# Substitutions in a minibinder directed at ribonuclease VapC

The target is the bacterial ribonuclease VapC, a member of a family known as the toxins of toxin–antitoxin systems. The site is formed mainly by helices and adjoining loops, with a mix of nonpolar, polar and charged side chains. The binder is a helical protein of 74 residues. All structures and outcomes described here are computed, and none is measured in an assay.

Target sequence: MSNYALLLGSEIGRFDMVLCDTNIFISAFNGREDTINQLNTIGLVNIVLSSITVMELYQGMGNKTELAQMRRKIKYYDVVQIDDRISKKAIEFIETYKLSHGLLIPDAIIGATAVVHQIPLYTYNVKDFDFLPSIVLHKSV

Starting binder sequence: MKTLEEILKEFAEKSFKGNSEEDADKAMLTLRATAKELREKYPDEPGSAQKVRKELERIFRKQYPKQLKKIFKQ

The two are predicted to dock like this:
Amino acid sequence: MSNYALLLGSEIGRFDMVLCDTNIFISAFNGREDTINQLNTIGLVNIVLSSITVMELYQGMGNKTELAQMRRKIKYYDVVQIDDRISKKAIEFIETYKLSHGLLIPDAIIGATAVVHQIPLYTYNVKDFDFLPSIVLHKSV
Amino acid sequence: MKTLEEILKEFAEKSFKGNSEEDADKAMLTLRATAKELREKYPDEPGSAQKVRKELERIFRKQYPKQLKKIFKQ
């Protein structure tokens, strides 16, 4: 008897995936041990990043050598693209929270990605996101 | 469509082809691609496709323990 019949009710959610924001990758690449340990606990195949995070990482590079090195470091992770749902949600978040919370465009897109895909967000900047409705923040161990 | 068992067997056989940095890079890219296929084409629930994704990573980590440190550092 196969247990694969139990798969039919579970297509909802990517509950082992974690969306990691830009500063998580910067901290890991700079050798911060607790960040690296947490990423190892999450698992390589469960780590995802927004395309806006890819853009921020590349924008921070000062020359072609650094850019090529950064591209090599991030090529192994799944990138979540900004689709219509994420774009519309991010617009709503900016309209609602820019004046009250200073919400910036990259954080609005990252937060919208987490909410739309129902993926926990791993960030050191909890206060930049915790006011977003339906956001789930990844708790480090 | 391949079964979860076939996916594991194929990954295990392909991931032990060599020990070069190029071999580790190929294995890591295969790991990521296989995990993505499992999420896209197979129901995602505790106890099946999720366990297969964890087992794929365990196989990779056993074969290429030093490559993991390079992926997160330097």

Each variant is made from, and compared with, the best design so far, called the working design. Substitutions are always in the binder.

## 1. M28W

Binder Met28, in helix 2, packs against target Leu44 and Tyr76. The prediction for M28W is that binding goes down. The variant cannot be placed reliably on the target, perhaps because the rigid indole does not fit where flexible methionine does.

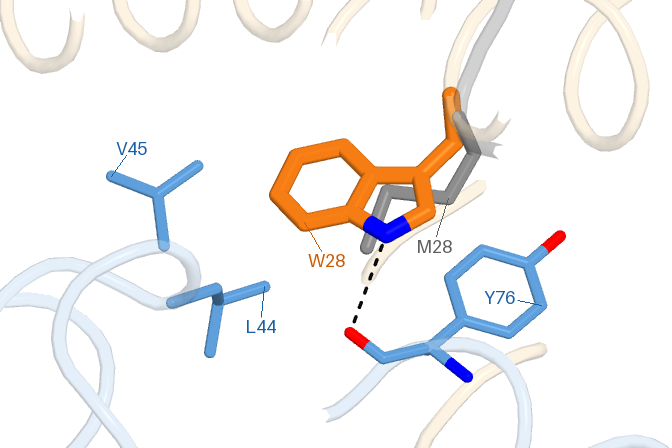
M28W with target Leu44, Val45 and Tyr76, showing the old side chain in gray, the new in orange and target residues in blue. These views use one predicted model apiece and draw its polar contacts as dashes; the text counts only contacts that most of the models share.

## 2. R32H

Binder Arg32, in helix 2, forms a salt bridge with target Asp78 and both packs against Tyr76 and Tyr77 and hydrogen-bonds to their backbone. R32H does not appreciably alter predicted binding. In a shifted pose, histidine still meets both tyrosines and adds packing and a backbone hydrogen bond at target Leu44, which may offset the lost salt bridge. Arg32 stays.

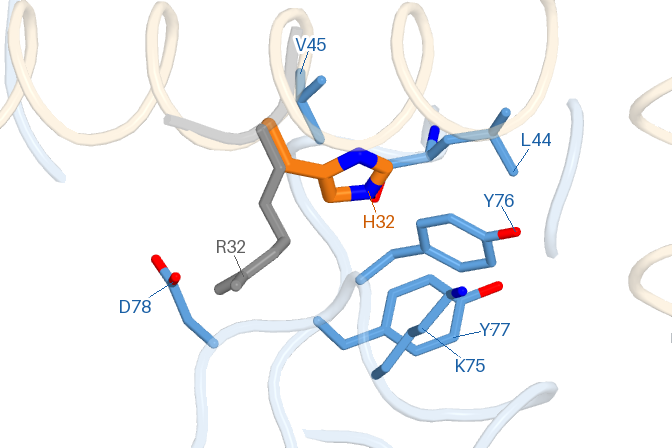
R32H with target Leu44, Tyr76, Tyr77 and Asp78.

## 3. L29V, R39Y and E45L

In helix 2, binder Leu29 rests on target Tyr76, while Arg39 touches Met17 and hydrogen-bonds to Asn46 and the Val45 backbone. Binder Glu45, in a loop, has no stable contact. The computed consequence for complex formation is a loss. No dependable pose emerges. Removing the arginine's hydrogen bonds could contribute, but the three effects cannot be separated.

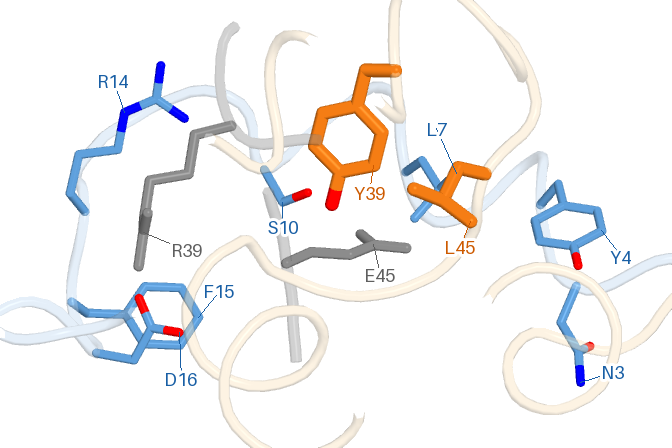
R39Y and E45L, laid onto the earlier design's pose, with target residues including Arg14, Phe15 and Asp16.

## 4. Q67R

Binder Gln67, in helix 4, only grazes target Tyr76. With Q67R, the binder likely ranks below the working design. Its placement is uncertain, and so slight an original contact does not explain the loss.

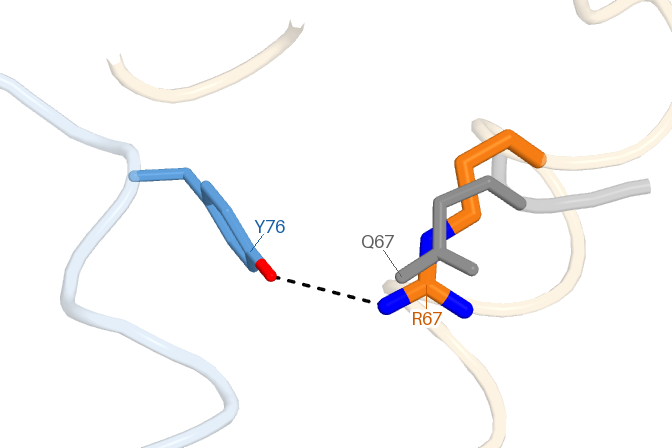
Q67R with target Tyr76.

## 5. R53M

Binder Arg53, in helix 3, forms a salt bridge with target Asp16. The computed verdict on R53M is essentially unchanged binding. Methionine packs on target Val45, and the pose shifts so that binder Glu21 pairs with target Lys75. These contacts may compensate for the missing bridge. Arg53 stays.

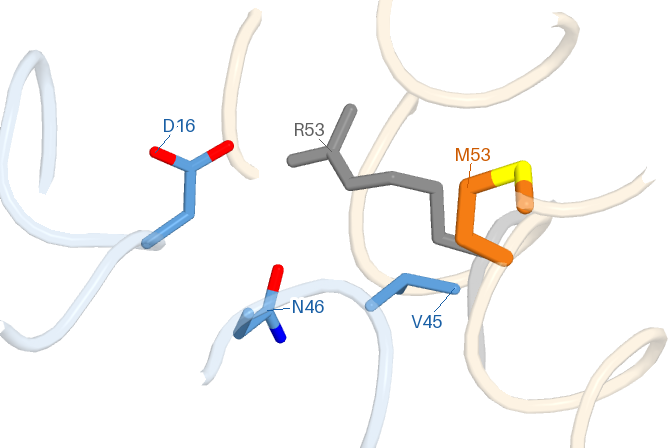
R53M with target Asp16, Val45 and Asn46.

## 6. E21M

Binder Glu21, in helix 2, makes no lasting contact with the target. In the model, the E21M variant looks like a better binder than the working design. Methionine packs on target Arg72, and the pose shifts: binder Asp25 gains a salt bridge to Arg72 and binder Arg61 reaches target Leu44, while binder Arg32 leaves Tyr76. The benefit may owe as much to this repositioning as to methionine itself. E21M is carried forward.

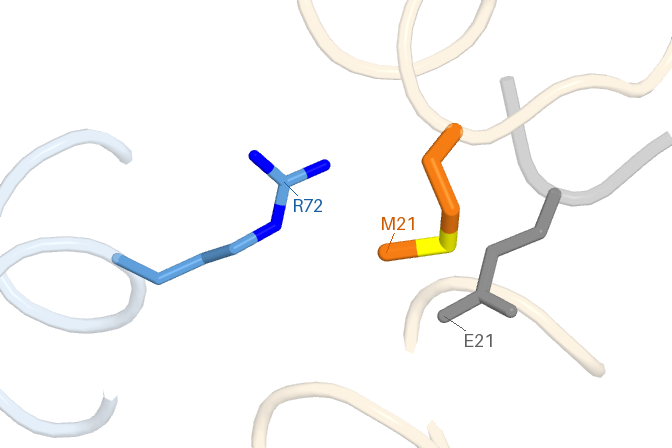
E21M with target Arg72.

## 7. D25R

Binder Asp25, in helix 2, now forms salt bridges with target Arg72 and Lys75 and a hydrogen bond with Tyr76. For D25R, predicted binding is sharply down. No reliable pose is found. The substitution removes a carboxylate suited to this basic patch and probably adds charge repulsion.

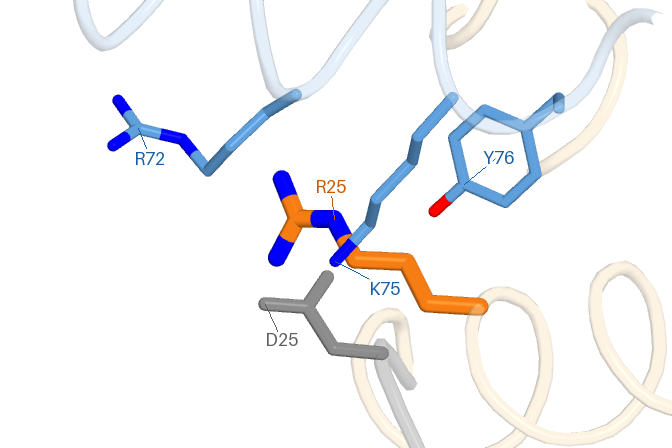
D25R with target Arg72, Lys75 and Tyr76.

## 8. A24L, Q50S and E57D

Binder Ala24, in helix 2, brushes target Tyr76. In helix 3, Gln50 packs on target Asp16, and Glu57 lies against Gly43 and Leu44, hydrogen-bonding to the backbone of Leu44 and Val45. Together these substitutions greatly reduce predicted binding. Leu24 finds no stable partner, Ser50 scarcely reaches Asp16, and Asp57 loses the Val45 bond and Leu44 packing. Shorter side chains may loosen helix 3, though no single cause is isolated.

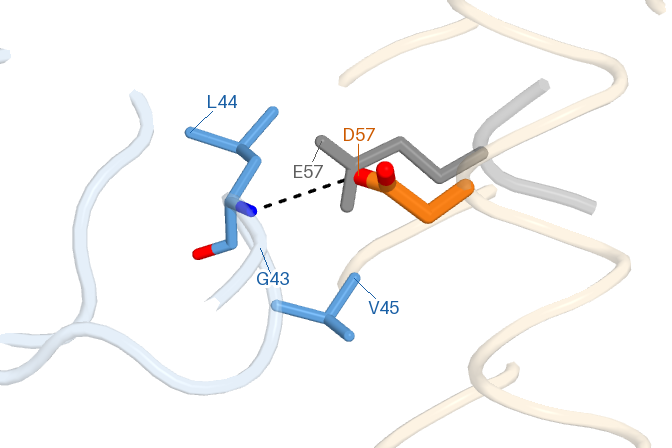
E57D with target Gly43, Leu44 and Val45.

## 9. D25W, R39F and I71W

Binder Asp25 engages target Arg72, Lys75 and Tyr76, while binder Arg39 contacts Asp16, Met17, Val45 and Asn46. Binder Ile71, in helix 4, packs on target Arg72, Lys73 and Tyr76. The modelled effect on complex formation is a large loss. The variant has no trustworthy pose. Aromatic rings cannot reproduce the salt bridges of Asp25 and Arg39, and their bulk may also interfere.

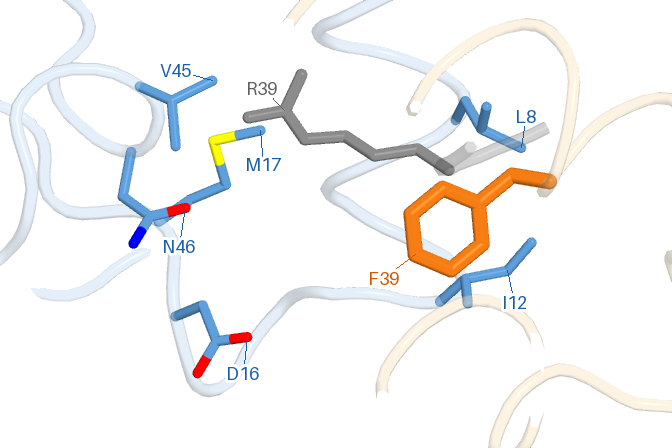
R39F with target Asp16, Met17, Val45 and Asn46.

## 10. I71H

Binder Ile71 offers only nonpolar packing to target Arg72, Lys73 and Tyr76. With I71H, the binder is expected to rank above the working design. His71 packs on target Phe29, Lys73, Tyr76 and Tyr77, hydrogen-bonds to Tyr77 and makes a backbone hydrogen bond with Lys73. A compact ring with polar atoms appears to suit this aromatic cluster. I71H is carried forward, although binder Met21 no longer touches target Arg72.

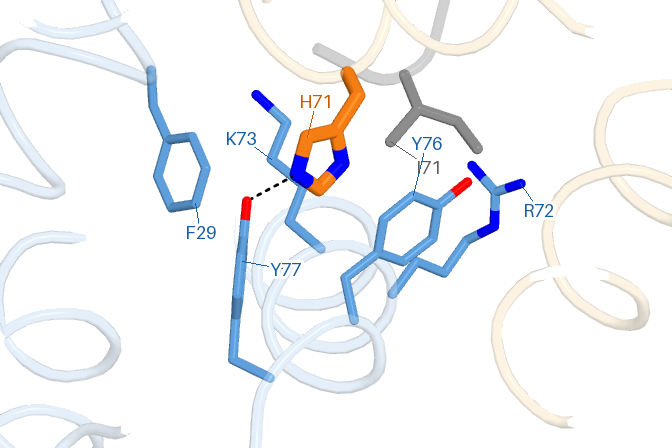
I71H with target Phe29, Lys73, Tyr76 and Tyr77.

## 11. M28T, A35V and F72I

In helix 2, binder Met28 packs on target Leu44 and Tyr76, and Ala35 on Val45. Binder Phe72, in helix 4, contacts target Ala28, Phe29 and Ile36, with a main-chain hydrogen bond to Gly31. The computed verdict is much reduced binding. In a shifted pose, Val35 keeps its contact, but Thr28 only skims Leu44, and Ile72 reaches Leu39 while losing Phe29 and Gly31. Poorer filling of the nonpolar surface is a plausible shared cause.

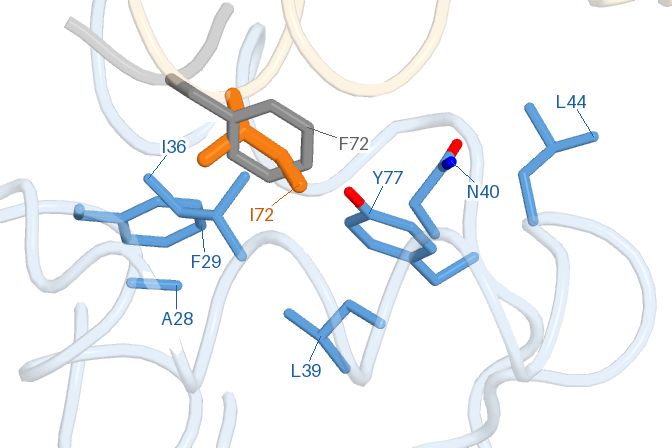
F72I with target Ala28, Phe29, Ile36 and Leu39.

## 12. A24M

Binder Ala24 lies just within reach of target Tyr76. The A24M variant looks neither better nor worse as a predicted binder. Methionine packs on Tyr76, but binder Glu57 loses its bond to the target Val45 backbone, so the changes may cancel. Ala24 stays.

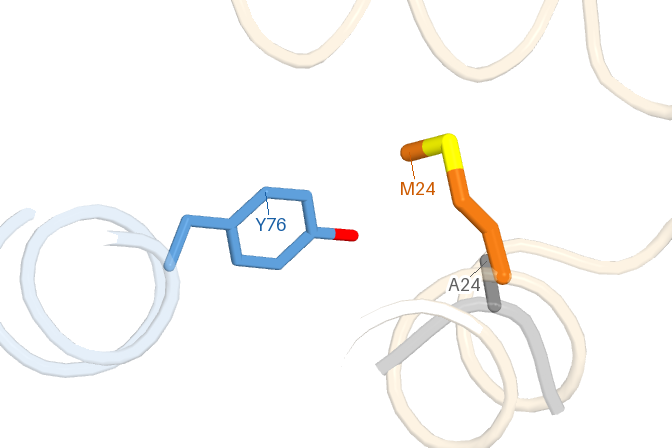
A24M with target Tyr76.

## 13. A24R

The same binder alanine, at the edge of target Tyr76, becomes arginine. Predicted binding falls steeply. Arg24 makes no persistent contact, the salt bridge from binder Asp25 to target Arg72 disappears, and binder His71 loses contacts with Phe29 and Lys73. Since methionine is tolerated, positive charge near the target's basic patch is a likelier cause than length alone.

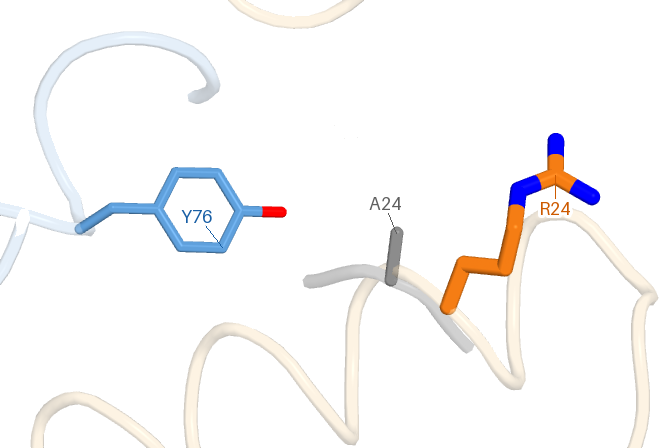
A24R with target Tyr76.

## 14. F72M

Binder Phe72 sits against target Ala28, Phe29 and Ile36 and bonds to Gly31 through its backbone. In the model, F72M greatly reduces binding. Methionine retains only Ile36, and neighboring binder His71 loses contacts with target Phe29, Lys73 and Tyr77. Consistent with the isoleucine variant, the phenyl ring seems to seat this end of helix 4 in a way that aliphatic side chains do not.

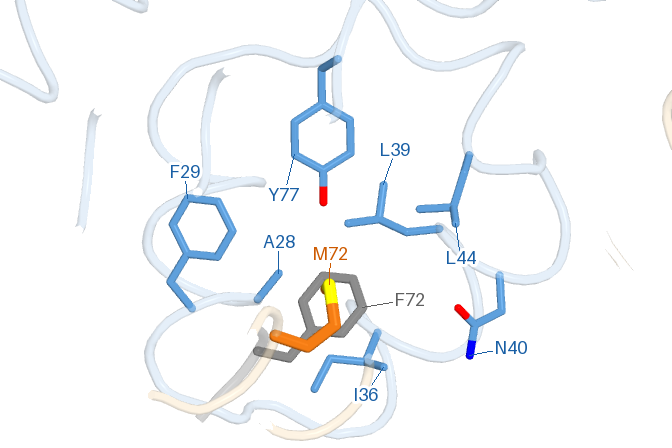
F72M with target Ala28, Phe29 and Ile36.

## 15. L29W, K54R and K73N

Binder Leu29 now only grazes target Lys75. Binder Lys54, in helix 3, has no stable contact, and binder Lys73, in the terminal loop, brushes target Phe29. The predicted consequence for complex formation is a gain. Trp29 packs on target Arg72, Lys75 and Tyr76 and hydrogen-bonds to the Arg72 backbone, while Arg54 and Asn73 make little or no contact. An indole suits long basic side chains and is the likeliest contributor, but it is not tested alone. All three substitutions are carried forward.

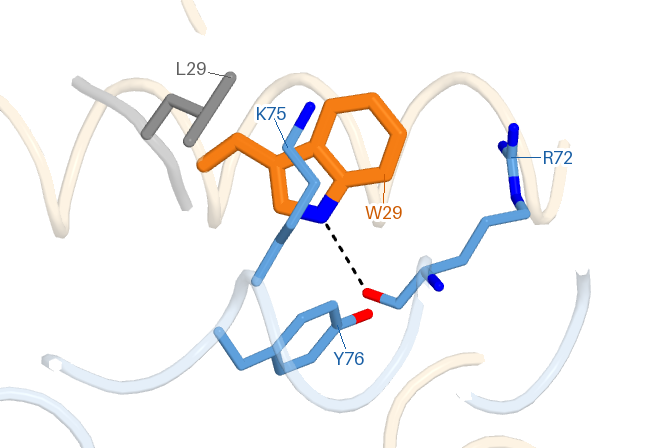
L29W with target Arg72, Lys75 and Tyr76.

## 16. P43A, P46L and E57D

In a binder loop, Pro43 lightly touches target Ile12 and Pro46 has no regular partner. Binder Glu57 packs on target Gly43 and Leu44 and bonds to the Leu44 and Val45 backbone. With these substitutions, the binder likely ranks far below the working design. Neither new loop residue holds a contact, Asp57 loses the Val45 bond and Leu44 packing, and binder Arg61 loses its hydrogen bond to target Asn40. Replacing the prolines may also loosen the loop.

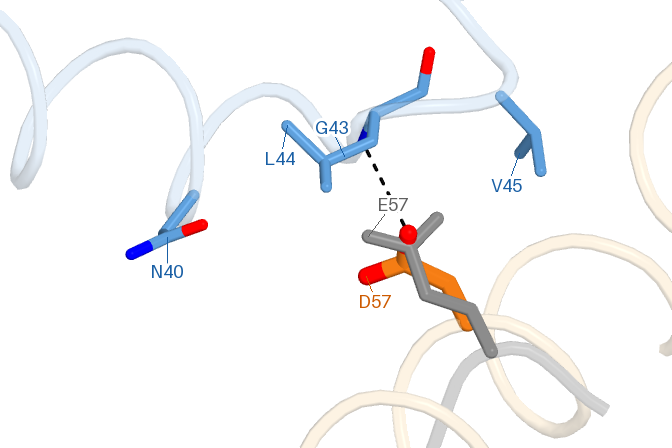
E57D with target Asn40, Gly43, Leu44 and Val45.

## 17. E57D

Here only binder Glu57 changes, at its contact with target Gly43, Leu44 and Val45. The computed verdict is reduced binding. The pose shifts, and the Val45 bond, Leu44 packing and the bond from binder Arg61 to target Asn40 are again lost. Aspartate keeps the charge but is one methylene shorter, so reach probably matters. The milder loss suggests that the loop substitutions add to the penalty in variant 16.

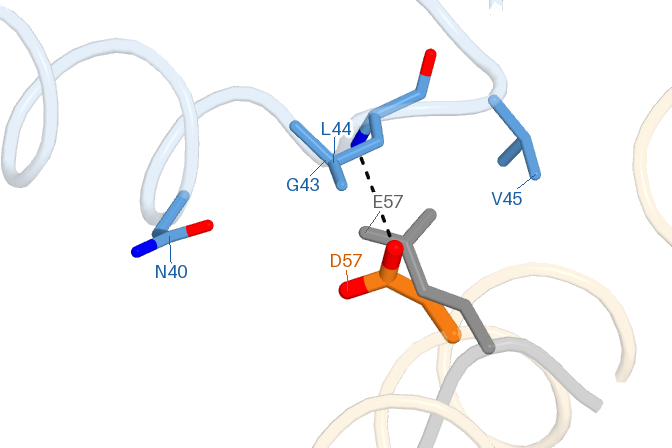
E57D with target Asn40, Gly43, Leu44 and Val45.

## The final design

The best design is variant 15, carrying E21M, L29W, K54R, I71H and K73N. It is predicted to bind far better than the starting design, with a confidently modelled interface.

Final binder sequence: MKTLEEILKEFAEKSFKGNSMEDADKAMWTLRATAKELREKYPDEPGSAQKVRRELERIFRKQYPKQLKKHFNQ

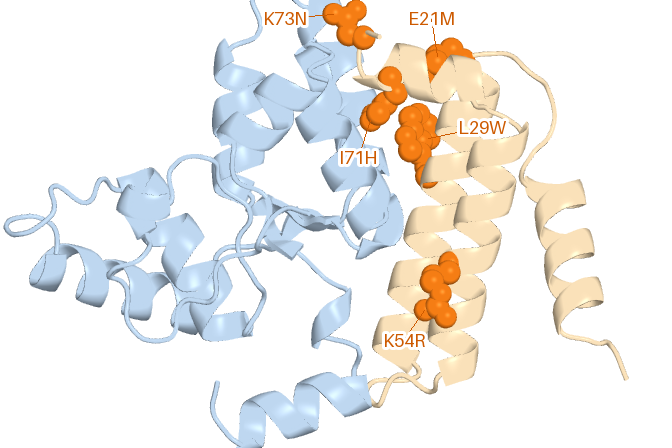
The final complex, with the target in pale blue, the binder in pale orange and side chains that differ from the start as orange spheres.

## What the target favors

Against target Arg72, Lys75 and Tyr76, the predictions favor an acidic binder residue at position 25, flexible methionine at 28 and probably tryptophan at 29. Methionine is preferred to glutamate at 21, although its direct contact does not persist. In helix 4, they favor histidine at 71 among the target's aromatic residues and phenylalanine at 72 against target Ala28, Phe29 and Ile36. The backbone of target Leu44 and Val45 is best served by the full length of glutamate at 57. Binder Arg39 hydrogen-bonds nearby, though it is replaced only in combinations. Positions 32 and 53 appear more permissive, accepting histidine and methionine, respectively, in the starting design.

The predictions disfavor arginine at binder positions 24, 25 and 67, tryptophan at 28, a shorter acid at 57 and loss of the aromatic ring at 72.